# A nanobody against a BON domain-containing protein, side chain by side chain

The target, from a BON domain-containing protein: MRYEIRVDGHMSETLAKAFPELDHVVMSGQTVLYGSVIDEAQLFGLLARCQSLGLHVLEMRQVPE

The starting nanobody (VHH): DVQLVESGGGLVQAGGSLRLSCAASGFTFSDYWMYWGRQAPGKGREWVSGIQHSGSFTAYASSVKGRFTISRDNAKNTLYLQMNNLKPEDTALYYCARLTDRDQFSYSDSSFHWGQGTQVTVSS

Modelled complex:
Amino acid sequence: MRYEIRVDGHMSETLAKAFPELDHVVMSGQTVLYGSVIDEAQLFGLLARCQSLGLHVLEMRQVPE
Amino acid sequence: DVQLVESGGGLVQAGGSLRLSCAASGFTFSDYWMYWGRQAPGKGREWVSGIQHSGSFTAYASSVKGRFTISRDNAKNTLYLQMNNLKPEDTALYYCARLTDRDQFSYSDSSFHWGQGTQVTVSS
Repeated sequence: MRYEIRVDGHMSETLAKAFPELDHVVMSGQTVLYGSVIDEAQLFGLLARCQSLGLHVLEMRQVPE
Repeated sequence: DVQLVESGGGLVQAGGSLRLSCAASGFTFSDYWMYWGRQAPGKGREWVSGIQHSGSFTAYASSVKGRFTISRDNAKNTLYLQMNNLKPEDTALYYCARLTDRDQFSYSDSSFHWGQGTQVTVSS
């Protein structure tokens, strides 16, 4: 399963390292974390990590392989 | 003390609807994301849905997306799960959850405060 998690703002290099499972790209004042997710336990774990780090999540969506 | 008390479970025929509630106390409810999980007999606990503290962002497991709706009422310190078009595979003990205040990046069952659960049974 592939997902994109859209976060408001520019993610620092240090903060991006907290997501070794995912790639990231900065565009238009936002950061998109993206990649393959093994199962929904991992997906909700990534969301909980976003919460723990105080990230402002704008959107999450499943994308085609 | 953090307390999460689920209610609204019951026995319902397939295709039916139920609305679960989770009454929260012992913390500032509006500061926290809230989650629903469930556990069927003999299986591990699985995630169902999550909602940001303001309600502006919601997430769903693929198995329930389009059928379940998570919501919250911060004035009443209450989390909700509207379950429509219920199926026998939705039969489970349903729990609400809040992330603990521990400073950790991994998530596991011990990373969350869990309620006691409310039983949902869907007959075919």

Residues are numbered sequentially along each chain, not by an antibody scheme. All structures and outcomes here are computed predictions, plausible but never measured.

The site centres on a target helix carrying Phe44, Leu47, Ala48, Arg49 and Gln51, with Val57, Glu59 and Met60 alongside. In the starting binder, Trp33 and Phe57 share the hydrophobic patch at target Leu47 and Val57, while Tyr35 and Leu99 meet target Gln51. The binder's Phe105 and Tyr107 lie against the helix. From its framework, Trp47 and Ala59 touch target Phe44, and Ser62 hydrogen-bonds to target Glu40. This design is the current lead until a mutant outranks it.

## The CDR loops across the site

After F57W+D109S, does the binder hold the target more or less avidly? Less avidly, the prediction says. In CDR2, Phe57 rests against target Leu47, Val57, Glu59 and Met60, whereas CDR3's Asp109 has no lasting contact. The mutant cannot be placed reliably. Tryptophan may be too bulky for that surface, though the lost charge could also matter.

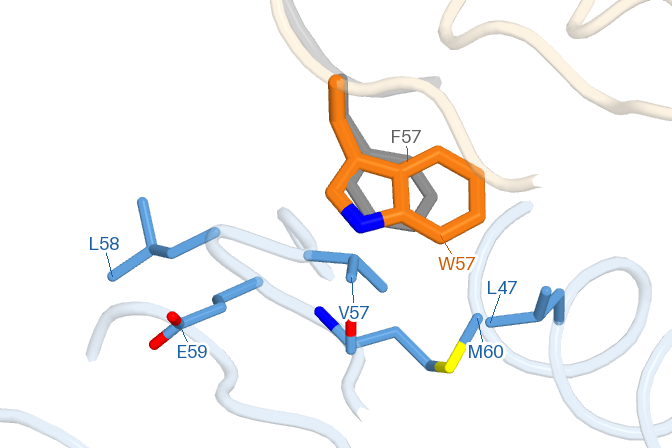
F57W near target Leu47, Val57, Glu59 and Met60, with the old side chain gray, the new one orange and target residues blue. Each close-up shows one of several predicted models, with close polar atoms joined by dashes; the text goes by what most predictions agree on, which may be fewer bonds.

Does the Q52F mutant bind more tightly than the current lead? No, predicted binding is weaker. CDR2's Gln52 only grazes target His56 and Val57, and with phenylalanine the binder's position becomes uncertain. A rigid ring that cannot hydrogen-bond may suit this partly polar edge poorly.

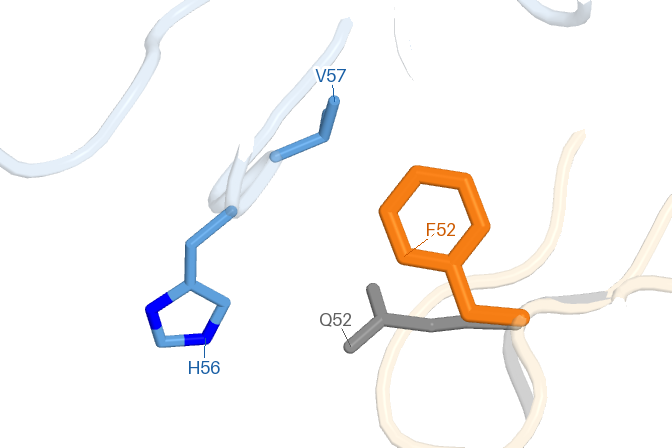
Q52F, laid onto the earlier design's pose, beside target His56 and Val57.

If we introduce W33R, should we expect an improvement? No, expect a decline. CDR1's Trp33 spreads its flat ring over target Leu47, Gln51 and Val57. Arginine yields no dependable complex, perhaps because it brings a charge onto a largely greasy surface.

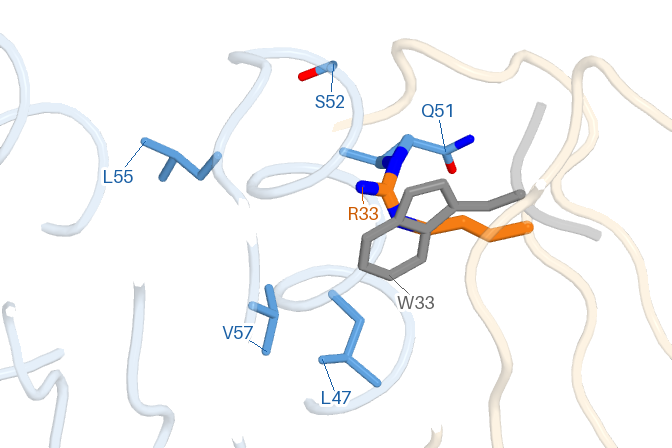
W33R with target Leu47, Gln51 and Val57.

True or false: L99Q+Y107F costs the binder some binding. True, a loss is predicted. In CDR3, Leu99 leans on target Gln51, and Tyr107 on target Gly45 and Ala48. One mutation makes a hydrophobic contact polar and the other removes a hydroxyl. The new contacts are unresolved, and we cannot divide the blame.

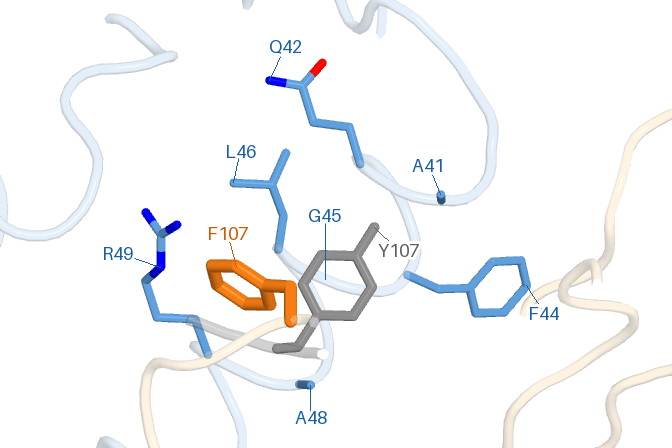
Y107F near target Phe44, Gly45, Ala48 and Arg49.

Does Y32F+F57I leave the binder more or less avid? Less, by the model's account. CDR1's Tyr32 merely brushes target Gln51, while binder Phe57 covers the stretch from target Leu47 across to Met60. No clear arrangement emerges for the mutant. Isoleucine may lack the ring's reach, although it is not tested alone.

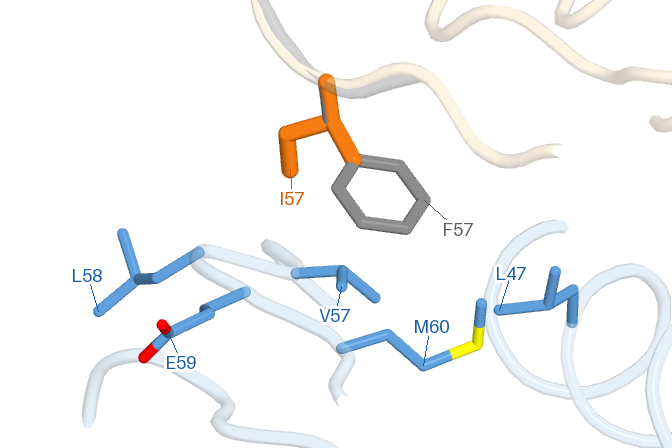
F57I, superimposed on the earlier design's pose, with target Leu47, Val57, Glu59 and Met60.

Is W33M a tighter binder than the current lead? No, it is modelled as weaker. Methionine keeps the position hydrophobic, yet the binder no longer settles convincingly over target Leu47, Gln51 and Val57. A thin, flexible chain seems a poor substitute for tryptophan's broad face.

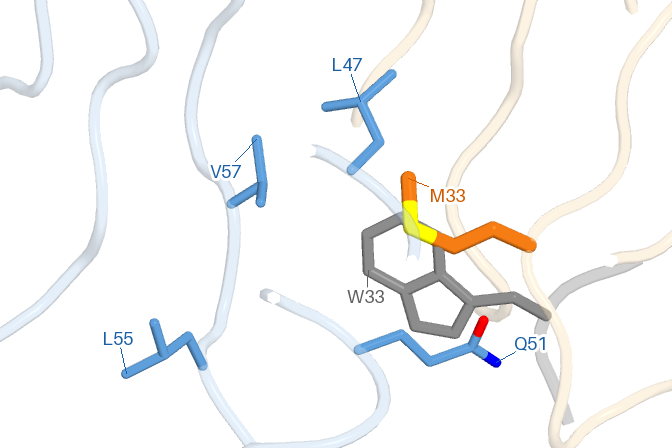
W33M beside target Leu47, Gln51, Leu55 and Val57.

Should we expect G50E+L99D to help? No, expect it to hurt. CDR2's Gly50 sits just within reach of target Phe44, and binder Leu99 lies against target Gln51. With acids at both positions, the fit is undetermined. Burying a carboxylate without a positive partner is costly, which could apply to either.

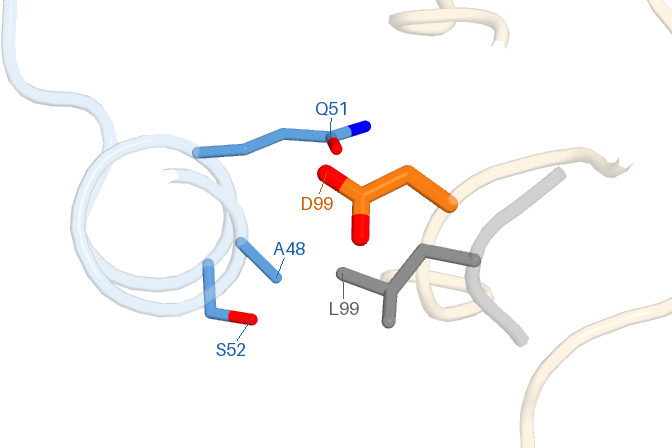
L99D, laid onto the earlier design's pose, near target Ala48, Gln51 and Ser52.

True or false: W33T+Q52M gives up some binding. True, according to the prediction, and the mutant has no trustworthy placement. Threonine is probably too small to span target Leu47, Gln51 and Val57 as the binder's Trp33 does. Methionine also removes an amide near target His56, so either mutation may contribute.

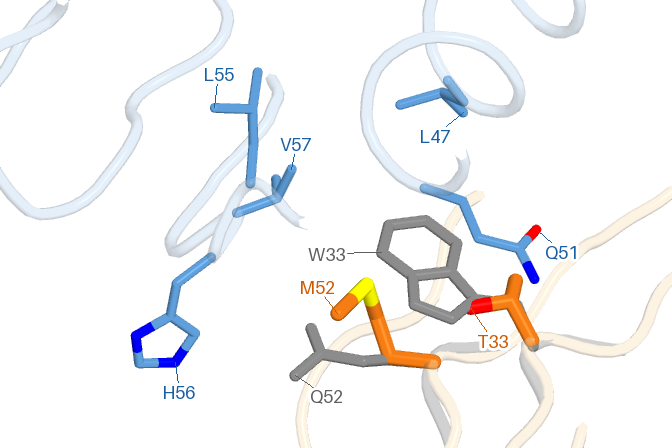
W33T+Q52M, superimposed on the earlier design's pose, with target Leu47, Gln51, His56 and Val57.

## CDR3 and the target's Arg49

After S106Y+Y107F, is binding more or less avid? Far more avid, the model suggests, and this mutant becomes the current lead. Binder Ser106 has no regular partner, whereas Tyr106 lightly touches target Glu21 and Arg49. The neighbouring ring, now without its hydroxyl, shifts from target Gly45 and Ala48 to Ala48, Arg49 and Ser52.

Aromatic rings can lie favorably along an arginine side chain, which may explain the gain. Y107F also appears in the weaker L99Q+Y107F mutant, however, and never alone, so the credit belongs to the pair.

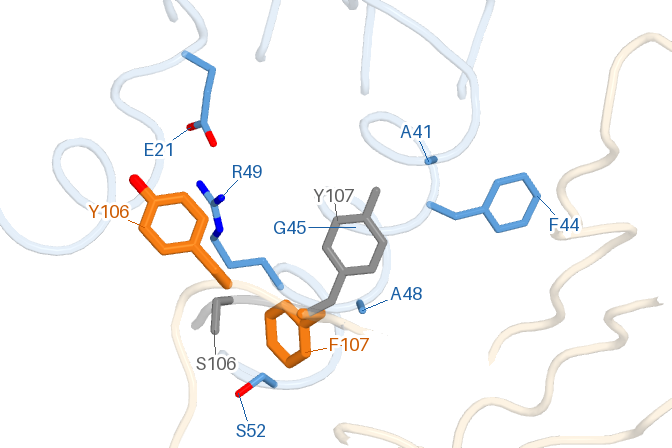
S106Y+Y107F with target Glu21, Gly45, Ala48, Arg49 and Ser52.

Does Q52V+F105E bind more tightly than this new lead? No, its predicted binding is much weaker. In the current lead, binder Gln52 hydrogen-bonds to the backbone of target Val57. Binder Phe105 contacts target Ala18, Pro20 and Arg49, and its backbone hydrogen-bonds to that arginine. Glutamate might look a natural partner for arginine, but no credible complex forms. Losing the ring, the glutamine's amide or both could be responsible.

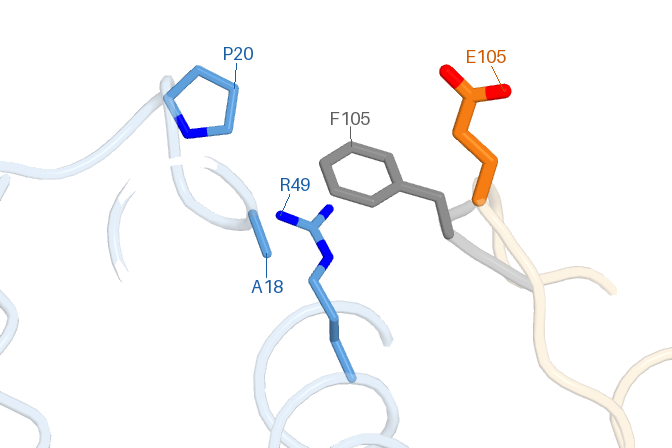
F105E near target Ala18, Pro20 and Arg49.

## The patch around the target's Leu47

If we make F57W alone, should the binder improve? No, expect a steep decline. Phenylalanine's fit against target Leu47, Val57, Glu59 and Met60 gives way to an uncertain placement, and this time no second mutation shares the blame. Together with the isoleucine mutant, this suggests a surface that wants a ring of phenylalanine's size.

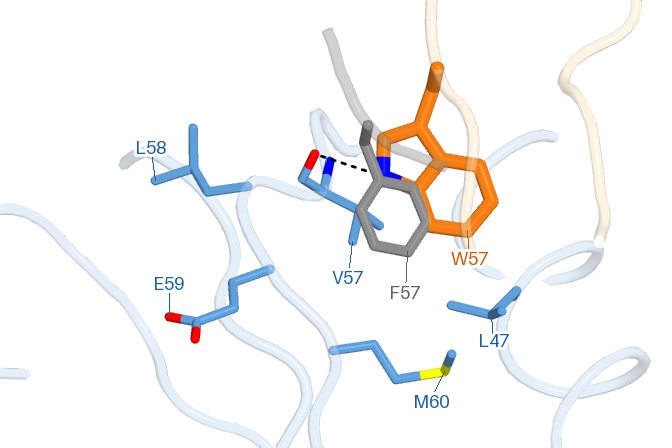
F57W with target Leu47 and Val57 through Met60.

True or false: W33Q sacrifices binding. True, and the predicted loss is large. Glutamine could in principle hydrogen-bond to target Gln51, but it offers little cover for target Leu47 and Val57, and the model cannot seat the mutant with confidence. Again the tryptophan's broad ring appears to be what counts.

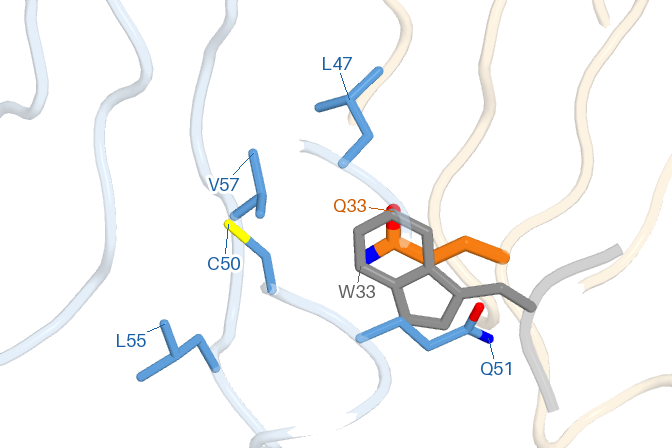
W33Q beside target Leu47, Cys50, Gln51 and Val57.

With G50M+S54D, does the binder grip more or less avidly? More avidly, it is predicted, and both CDR2 mutations join the current lead. Where glycine hardly reaches target Phe44, binder Met50 nestles against both Phe44 and Leu47, plausibly filling a hydrophobic gap. Binder Asp54 skims target His56, where serine has no consistent contact.

The neighbours adjust too. Binder Trp33 gains contact with target Cys50, and binder Gln52 hydrogen-bonds to target His56 and presses against Val57. Meanwhile the binder's Tyr35 and Ala59 lose touch with target Phe44. We cannot say how much each mutation contributes.

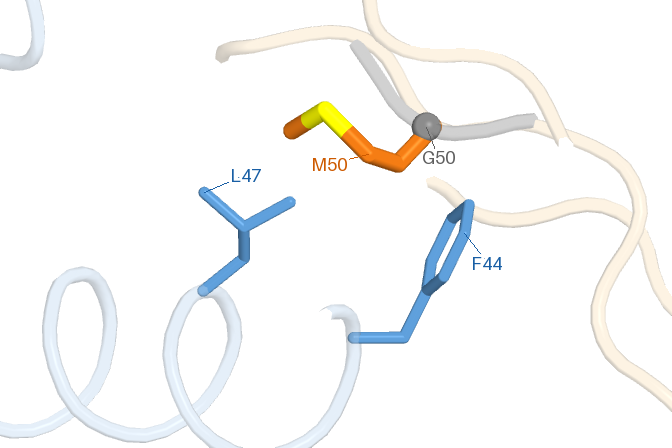
G50M with target Phe44 and Leu47.

## Around the target's Gln51

Does Y35D bind more tightly than the current lead? No, computed binding is far weaker. CDR1's Tyr35 hydrogen-bonds to target Gln51, and the mutant's orientation is left in doubt. Aspartate is probably too short to keep that bond, and it puts a charge near hydrophobic residues.

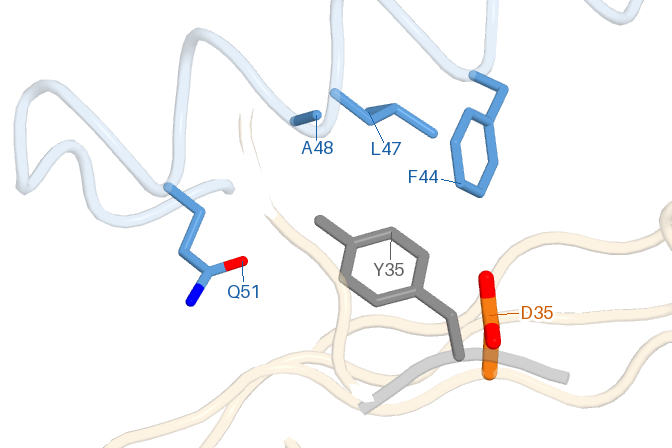
Y35D near target Phe44, Leu47, Ala48 and Gln51.

Would you expect L99I to improve the binder? An improvement is indeed expected, and Ile99 is carried forward. Leucine and isoleucine at this CDR3 position both lie against target Gln51 and Ser52, so the contacts do not explain the gain. Branching nearer the backbone might steady the loop, but that is conjecture.

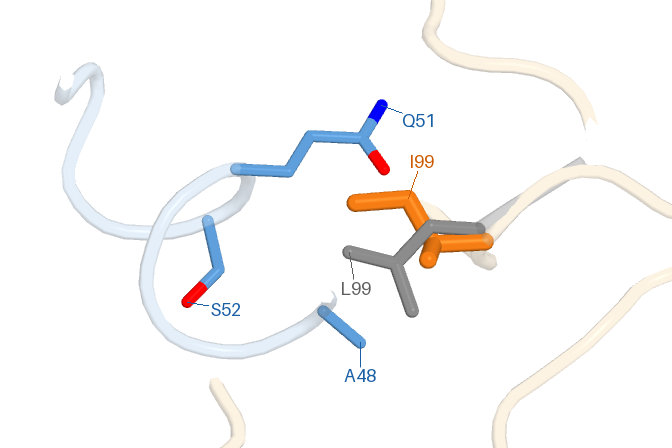
L99I beside target Ala48, Gln51 and Ser52.

True or false: Y35F+S56G weakens binding. True, and sharply so in the prediction. Binder Phe35 keeps tyrosine's contact with target Ala48 and adds Phe44, but loses the hydrogen bond to target Gln51. In CDR2, Gly56 gives up serine's hydrogen bond to target His56, and the one that binder Asp54 makes to that histidine in the current lead disappears too. The added packing apparently cannot repay these polar losses, though neither mutation is isolated.

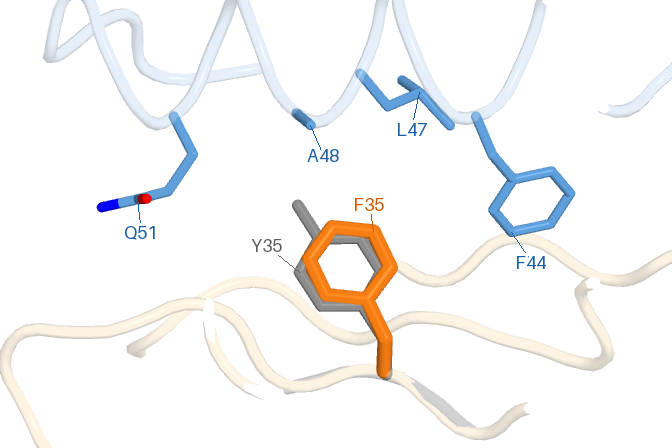
Y35F with target Phe44, Leu47, Ala48 and Gln51.

## Along the target helix, from Phe44 to Leu53

Is M50L tighter than the current lead? No, it is predicted to be much weaker. Binder Met50 fits against target Phe44 and Leu47, whereas leucine leaves the complex ill defined. Both are hydrophobic, so shape is the likely issue: an unbranched chain may thread into a space that a forked one cannot.

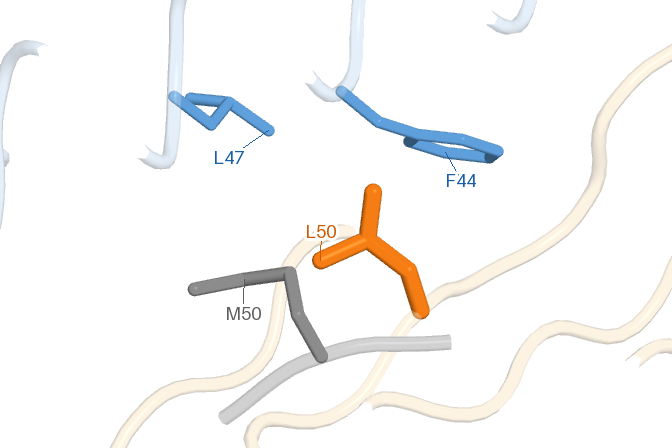
M50L beside target Phe44 and Leu47.

If we introduce F105L, should the binder get better? Yes, a gain is expected, and the mutant becomes the current lead. CDR3's Leu105 gives up the ring's contacts with target Ala18 and Pro20 and reaches target Leu53 instead. It keeps both the packing and the backbone hydrogen bond with target Arg49, against which binder Tyr106 now settles. The smaller side chain may let the loop sit more snugly on the helix.

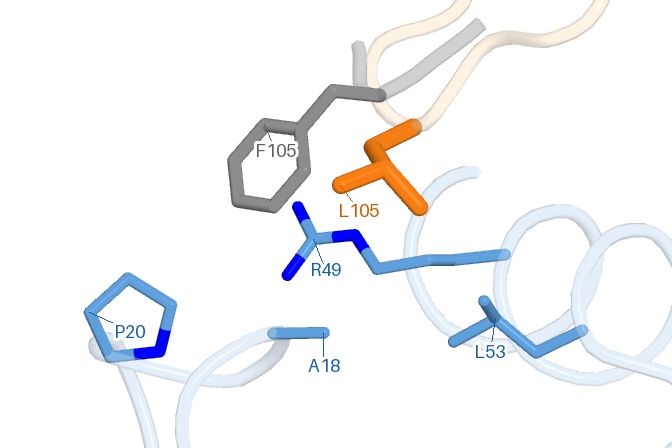
F105L with target Ala18, Pro20, Arg49 and Leu53.

True or false: Y35I costs binding. True, the modelled loss is severe. Binder Tyr35 touches target Ala48 and hydrogen-bonds to Gln51, while isoleucine gives no reliable bound structure. Like aspartate and phenylalanine, it cannot hold a hydroxyl at the end of a long ring, which seems to be what this position needs.

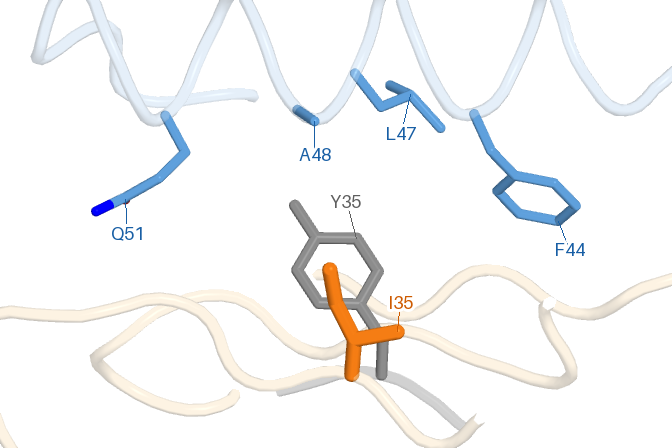
Y35I near target Phe44, Leu47, Ala48 and Gln51.

## The whole interface

The best design carries G50M+S54D+L99I+F105L+S106Y+Y107F. It ranks far above the start, and its interface is predicted with confidence.

Its sequence: DVQLVESGGGLVQAGGSLRLSCAASGFTFSDYWMYWGRQAPGKGREWVSMIQHDGSFTAYASSVKGRFTISRDNAKNTLYLQMNNLKPEDTALYYCARITDRDQLYFSDSSFHWGQGTQVTVSS

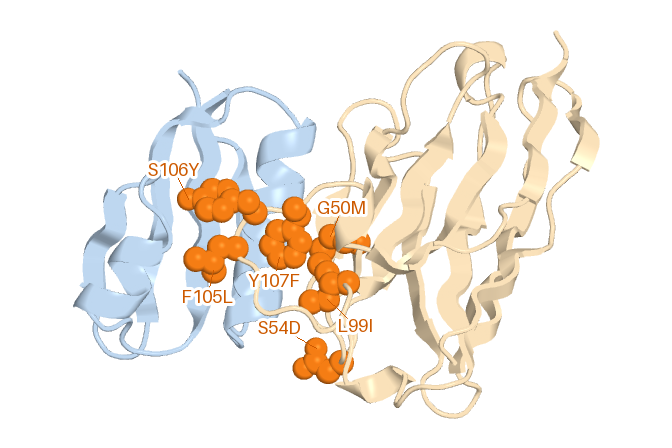
The final complex, with the target pale blue, the binder pale orange and side chains that differ from the start as orange spheres.

So what does this target want? Over its Phe44, Leu47 and Val57, the predictions favor hydrophobic binder residues of particular shapes: a broad Trp33, an unbranched Met50 and a plain ring at Phe57, supported by framework Trp47. Along the target helix from Ala48 to Leu53, they favor a CDR3 with aliphatic Ile99 and Leu105 and the aromatic pair Tyr106 and Phe107. The backbones of binder Gln104 and Leu105 hydrogen-bond to target Ser52 and Arg49, respectively.

They also favor keeping the binder's polar anchors: Tyr35 for target Gln51, and Gln52 and Ser56 for target His56. Framework Ser62 holds target Glu40, though no mutant tests it. They argue against charges on the hydrophobic patch, against replacing the binder's Trp33 or Tyr35, and against assuming that a similar side chain is a safe one, since both F57W and M50L carry large predicted costs.